Q: The target is a DUF2251 domain-containing protein from Pseudomonadota: MNEIFESAVRSAGDLAGVFEYDGETGYFYLYEVDADSGDKIADVIWIFSGQPDFSQSDVSVRWDSSQRTVGLLIGTVLWAAFDPGSKQKFGGDYRSDGAPNIPNEVICQFTHRQ

The starting antibody Fv, with heavy (HC) and light (LC) chains each numbered sequentially, is: VH: EVQLQESGAELMKPGASVKISCKATGYNITSYLQEWIKQRPGHSLEWIGEIFPLFGFIYYNEKVKGKVTFTADASSNTAYMQLSSLTSEDSAVYYCARVGLFKEYWGQGTTLTVSS VL: DIELTQSPATLSVTPGDSVSLSCRASQSVGYLLHWYQQKSHESPRLLIKYVDFRLSGIPSRFSGSGSGTDFTLSINSVETEDFGVYFCQQSHESPLTFGGGTKLDIK

In silico complex, binder last:
């Protein structure tokens, strides 16, 4: 299968980083595991579109040792990260820079809202 | 190919319990959010709730609290919804759906008929 | 619970006509509003997510607009394959809710 899914929940159990390749596009998103609201997706980073030159086994999602920042690694290379405490995000959008911070509005940036 | 195959149609008596299955192929059922949706004839879609096994998350619509139970079995790659104390109001088509960020996959639906 | 009111309930059109389907929420749902199509004897199919993001494989004649409480699904030049029922759905808060549907009848 050409889909990829990797995730990591931090030790507090409240947040997860999730990488999802749906067969066309790869996304890295911050998921609010214990939220009571409907849509639990706090923020999204568009990573790439098209076919990857890597497989499921090359992808890891990891929280840093302080459990404050979650990163998407492909091989040994960091491709994207969220810092939920500062609401910053890094990397991704390999045709333009990522401007983090607005969960639902960031999702809408992938829909041509601008 | 991602596919969700639901169990076949059910004819049940009031007061009984039924367990509807949703077998996933092409992906690991524990890795994705899965939703259950009810549709009575001539009515809109009604969200029953969702389960995300990887995160241990289960949420039920308040209207069905105490009537439904969601489970997932990693070894068979199958999700289940159990409905208890059946009434005629439970007669409907029940869908399972895998929900990703944008892409969704739906089962074909299971028709449940509750008659005396 | 957030109520979604769709209008009209039924819309009969000739292929080639352009139509707009309305969905009104009882409170703001921001951009967390989505559109589904359901053809007779089929499972629902997601067409548009987050108001205006058309999913892969959905014809460009479908578009969405709106925000807050008022949303529109537009179909330019309706084709015979578009027959069915259209539902809006919100994911702003649990329980997730659907509108009552608009039935599109094609002559």
């Amino acid at each position: 299968m050409n889909e990829i899914f990797e995730s990591a929940v931090r030790s507090a159990g409240d947040l997860a980083g999730v990488f999802e390749y749906d067969g066309e596009t790869g996304y890295f998103y911050l998921y609010e595991v214990d939220a009571d609201s409907g849509d639990k997706i706090a923020d999204v980073i568009w990573i790439f579109s098209g076919q990857p030159d890597f497989s499921q086994s090359d992808v890891s999602v990891r929280w840093d040792s302080s459990q404050r920042t979650v990163g998407l690694l492909i091989g040994t290379v960091l491709w994207a990260a969220f810092d939920p405490g500062s609401k910053q995000k890094f990397g991704g959008d390999y045709r333009s820079d990522g401007a983090p911070n607005i969960p639902n509005e960031v999702i809408c940036q992938f829909t041509h809202r601008q | 190919e991602v596919q969700l195959q639901e169990s076949g149609a059910e004819l049940m008596k009031p007061g009984a319990s039924v367990k509807i299955s949703c077998k996933a192929t092409g992906y690991n059922i524990t890795s994705y959010l899965q939703e259950w949706i009810k549709q009575r004839p001539g009515h809109s879609l009604e969200w029953i709730g969702e389960i995300f096994p990887l995160f241990g998350f289960i949420y039920y619509n308040e209207k069905v609290k105490g009537k439904v139970t969601f489970t997932a079995d990693a070894s068979s790659n199958t999700a289940y919804m159990q409905l208890s104390s059946l009434t005629s109001e439970d007669s409907a088509v029940y869908y399972c759906a895998r929900v990703g960020l944008f892409k969704e996959y739906w089962g074909q639906g299971t028709t449940l008929t509750v008659s005396s | 619970d957030i109520e979604l009111t769709q209008s009209p309930a039924t819309l009969s059109v000739t292929p080639g006509d352009s139509v707009s389907l309305s969905c009104r929420a009882s409170q703001s749902v921001g951009y967390l509003l989505h559109w589904y199509q359901q053809k007779s004897h089929e499972s629902p199919r997601l067409l548009i997510k987050y108001v205006d993001f058309r999913l892969s494989g959905i014809p460009s004649r479908f578009s969405g607009s709106g925000s807050g409480t008022d949303f529109t699904l537009s179909i330019n030049s309706v084709e015979t394959e578009d027959f069915g029922v259209y539902f809006c759905q919100q994911s702003h808060e649990s329980p997730l809710t659907f509108g009552g549907g608009t039935k599109l009848d094609i002559k």

A: All structures and binding effects here are predictions, not measurements.

Q: HC F102 rests against target Y27, and LC L32 against target D39. Do HC F102W and LC L32I together leave predicted affinity intact?

A: No, predicted affinity drops sharply. Both contacts persist and the tryptophan adds a hydrogen bond to Y27, but HC L101 and HC K103 lose hydrogen bonds to target E20 and D22. The larger ring may displace their loop, though either replacement could be responsible.

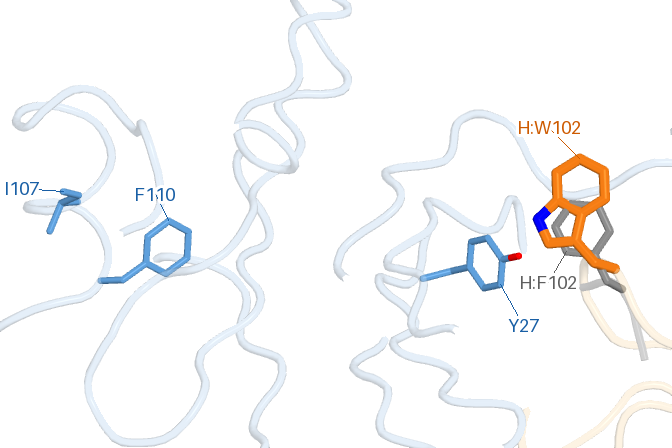
HC F102W beside target Y27, with the old side chain gray, the new one orange and target residues blue. Each close-up shows one of several predicted models, with close polar atoms joined by dashes; the description keeps to bonds found in a majority of the models.

Q: HC F57 lies against target K40, and LC S91 shares a backbone hydrogen bond with target D39. What should HC F57L with LC S91T do?

A: Little change in binding is expected, so the baseline stays. The leucine contacts target V33 instead, while the threonine keeps the bond, which needs no particular side chain.

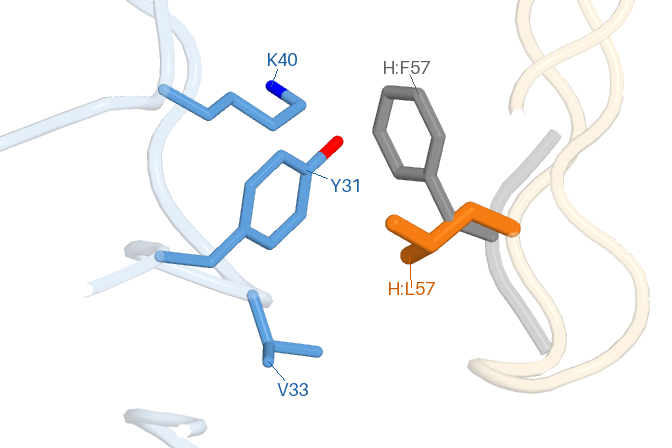
HC F57L with target Y31, V33 and K40.

Q: HC Y32 packs against target F5. Is HC Y32T predicted to bind more weakly than the baseline, or more strongly?

A: Much more weakly, by prediction. Threonine still reaches F5 and HC V2 meets target E3, but LC Y50 loses its hydrogen bond to target D39. A small side chain probably supports F5 less well than an aromatic ring.

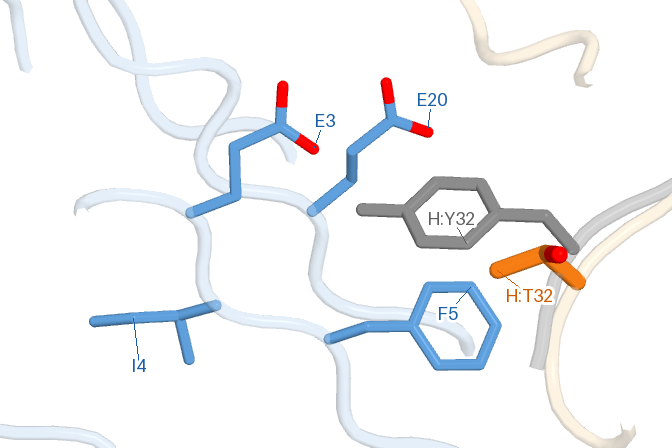
HC Y32T with target E3, F5 and E20.

Q: Does HC Y32D, at that same contact with target F5, preserve modelled affinity?

A: No, predicted affinity falls steeply, and no reliable bound arrangement emerges. Aspartate removes the ring and brings negative charge toward an acidic patch, both plausible penalties.

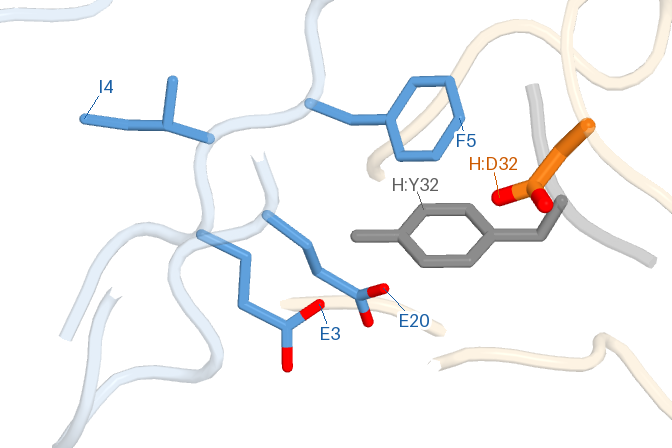
HC Y32D with target E3, F5 and E20.

Q: HC G100 only grazes target E20. What is the expected effect of HC G100F?

A: It is expected to diminish binding, although the ring now contacts target E3, E20 and D22. Covering carboxylates with a nonpolar group may cost them water, and the loop may need glycine's flexibility.

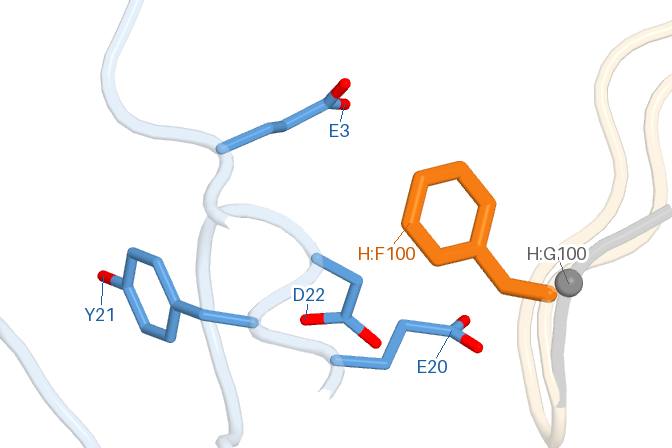
HC G100F with target E3, E20 and D22.

Q: LC E93 brushes target S37 and G38. Would predicted binding with LC E93H be weaker or stronger?

A: Far weaker, by prediction. Histidine skims only G38. LC S94 gains a hydrogen bond to the G38 backbone, while LC Y50 loses its bond to target D39. These shifts do not readily explain so large a drop.

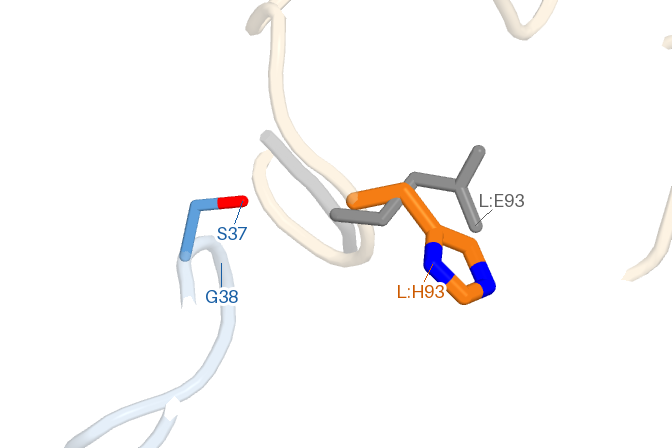
LC E93H with target S37 and G38.

Q: HC F102 contacts target Y27, and HC Y105 scarcely reaches target E3. Does computed affinity survive HC F102R with HC Y105K?

A: No, the predicted loss is large, and the binder's placement becomes uncertain. Positive charges might seem to suit this acidic target, but losing two aromatic rings may undermine the loop's packing. Their separate effects are unknown.

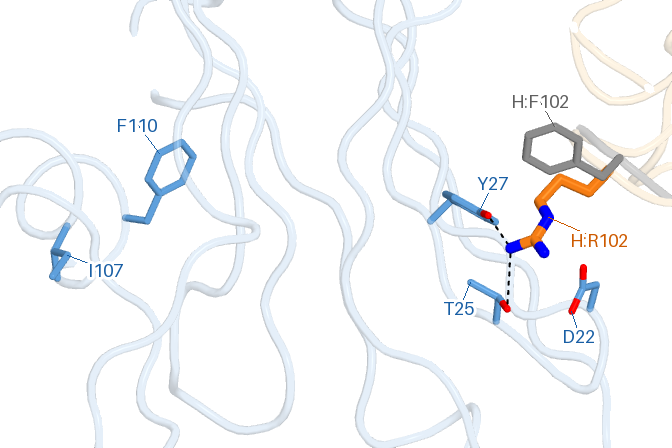
HC F102R with target D22, T25 and Y27.

Q: LC S94 lightly touches target D36, S37 and G38. What should LC S94Y do?

A: It is expected to enhance binding, and this design becomes the baseline. Tyrosine settles against S37 and G38, although HC F55 loses contact with target S7. The broad ring probably covers loop surface that serine could hardly reach, helped by glycine's lack of a side chain.

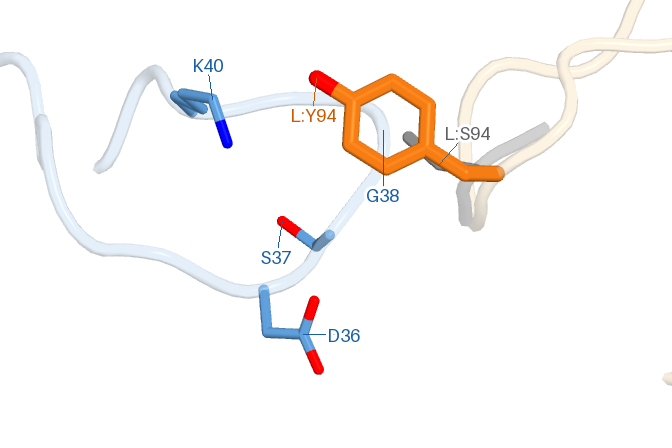
LC S94Y with target D36, S37, G38 and K40.

Q: HC F55 now sits against target V9, A16, Y31 and V33, and LC Y94 against target S37 and G38. Is HC F55D with LC Y94R predicted to be weaker or stronger?

A: Much weaker, most likely, with no dependable model of the complex. Aspartate seems ill suited to that hydrophobic patch, and arginine gives up the tyrosine's ring, but the blame cannot be divided.

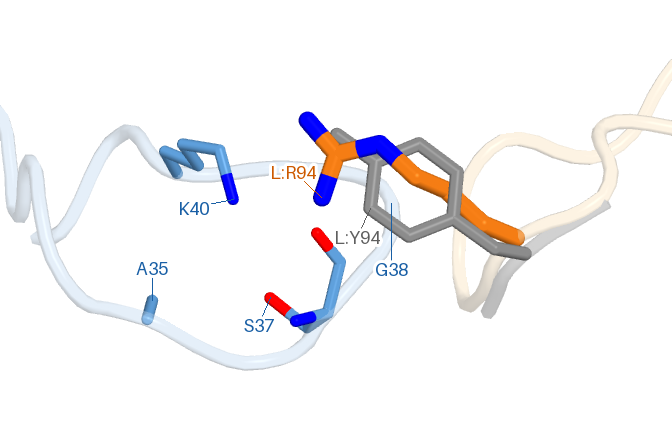
LC Y94R, laid onto the baseline's pose, with target S37, G38 and K40.

Q: HC Y32 contacts target F5, and LC H92 makes a backbone hydrogen bond with target G38. Do HC Y32D and LC H92L leave predicted affinity intact?

A: No, computed affinity drops greatly. The leucine's backbone keeps that bond and adds one to target S37. However, the aspartate sits near target E3 and E20, which should repel it, and HC K103 loses its hydrogen bond to target D22. HC Y32D alone was already costly, making it the likelier cause.

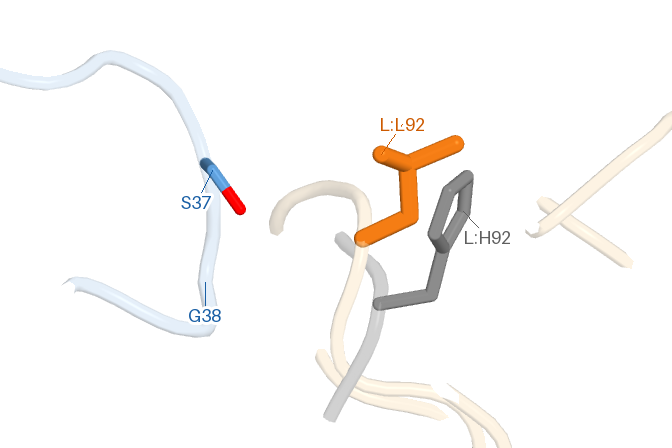
LC H92L with target S37 and G38.

Q: HC R98 forms a salt bridge with target E3. What is the expected effect of HC R98Q?

A: Binding is expected to weaken. Glutamine makes no lasting target contact, HC K103 loses its hydrogen bond to target D22, and LC Y94 trades target S37 for K40. Being shorter and neutral, glutamine presumably cannot replace the charge pair.

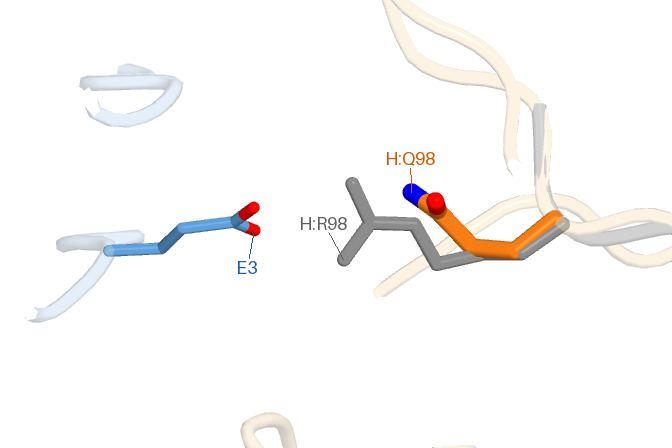
HC R98Q with target E3.

Q: HC S31 touches target F5, and HC F57 now touches target Y31 and K40. Would modelled binding with HC S31N and HC F57L be weaker or stronger?

A: Stronger, most likely, and both enter the baseline. Asparagine stays against F5, leucine contacts target V33 and K40, and HC Y59 now lies against K40 and hydrogen-bonds to it. The smaller leucine may make room for that. Still, HC F57L changed little when paired with LC S91T, so neither replacement can take sole credit.

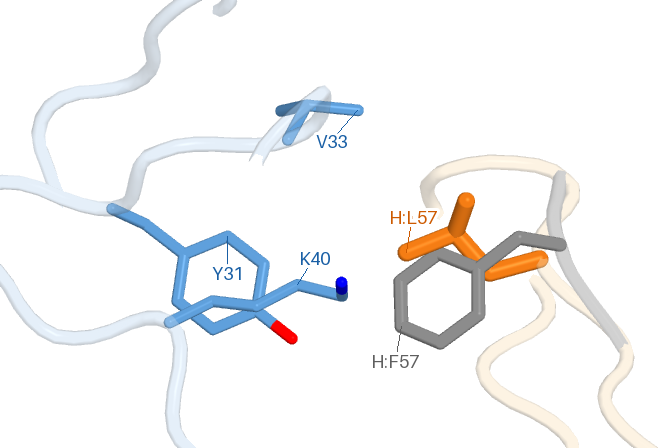
HC F57L with target Y31, V33 and K40.

Q: HC F55 covers target V9, A16, Y31 and V33. Does HC F55L maintain computed affinity?

A: No, predicted affinity drops. Leucine keeps Y31 and V33 but misses V9 and A16. Hydrophobic character alone seems insufficient, and the patch apparently needs the ring's reach.

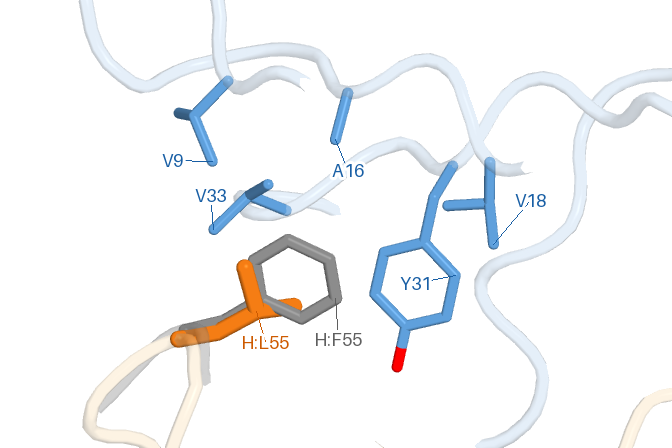
HC F55L with target V9, A16, Y31 and V33.

Q: HC K103 lies against target D22 and E24, hydrogen-bonding to the former's backbone and forming a salt bridge with the latter. LC F53 has no steady contact. What should HC K103R with LC F53H do?

A: Essentially no effect is expected, and the baseline stands. Arginine loses the backbone bond but forms salt bridges with both acids, perhaps an even exchange. The histidine also stays out of steady contact.

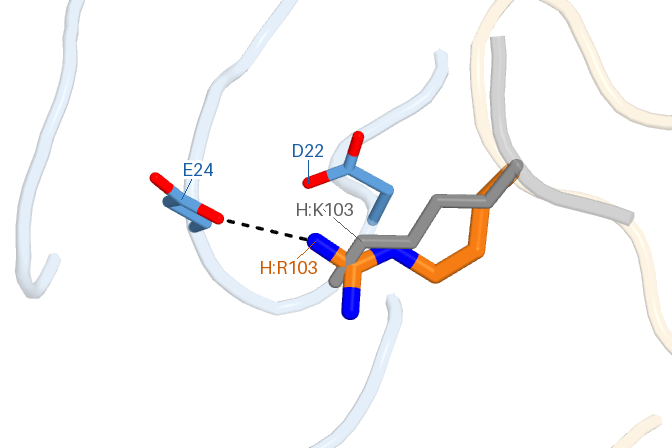
HC K103R with target D22 and E24.

Q: HC L54 meets target F5, while HC F55 spans target V9, A16, Y31 and V33. Is HC L54I with HC F55L expected to be weaker or stronger?

A: Weaker, most likely. Isoleucine retains F5, which HC F52 also contacts, but the new leucine holds only Y31. LC Y94 leaves target S37 and takes over the packing and hydrogen bond with target K40 from HC Y59. The result resembles HC F55L alone, suggesting that the missing ring is again the problem.

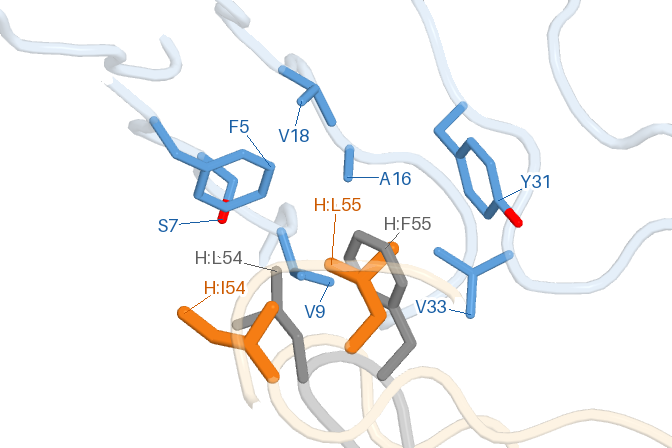
HC L54I and HC F55L with target F5, V9, A16, Y31 and V33.

Q: Which design is best overall?

A: The one carrying HC S31N, HC F57L and LC S94Y, which has a confidently modelled interface and is predicted to bind far better than the start: VH: EVQLQESGAELMKPGASVKISCKATGYNITNYLQEWIKQRPGHSLEWIGEIFPLFGLIYYNEKVKGKVTFTADASSNTAYMQLSSLTSEDSAVYYCARVGLFKEYWGQGTTLTVSS VL: DIELTQSPATLSVTPGDSVSLSCRASQSVGYLLHWYQQKSHESPRLLIKYVDFRLSGIPSRFSGSGSGTDFTLSINSVETEDFGVYFCQQSHEYPLTFGGGTKLDIK

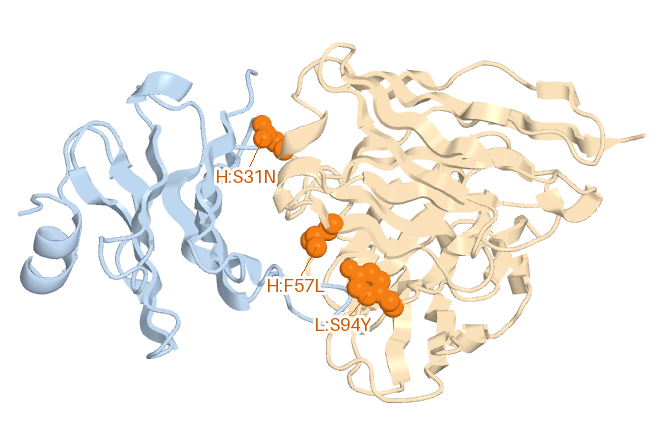
The final complex, with the target pale blue, the binder pale orange and side chains differing from the start as orange spheres.

Q: What does this target want from a binder?

A: On its strands, the predictions favor broad hydrophobic coverage: aromatic HC Y32 against target F5, and HC F55 across target V9, A16, Y31 and V33. HC L101 and HC F102 also pack here, around target Y27, though neither was varied alone.

At its acidic residues, they favor well-placed positive charges: HC R98 for target E3, and lysine or apparently arginine at HC 103 for target D22 and E24.

Along the target loop from S37 to K40, they favor the ring of LC Y94. The best design also has backbone hydrogen bonds from LC S91 and LC H92, and side-chain bonds from LC Y50 to target D39 and HC Y59 to target K40, with HC N31 and HC L57 adopted as a pair.

They argue against shrinking HC Y32 or HC F55, placing negative charge near target E3 and E20, neutralizing HC R98, adding a bulky ring at HC G100, and putting histidine at LC E93.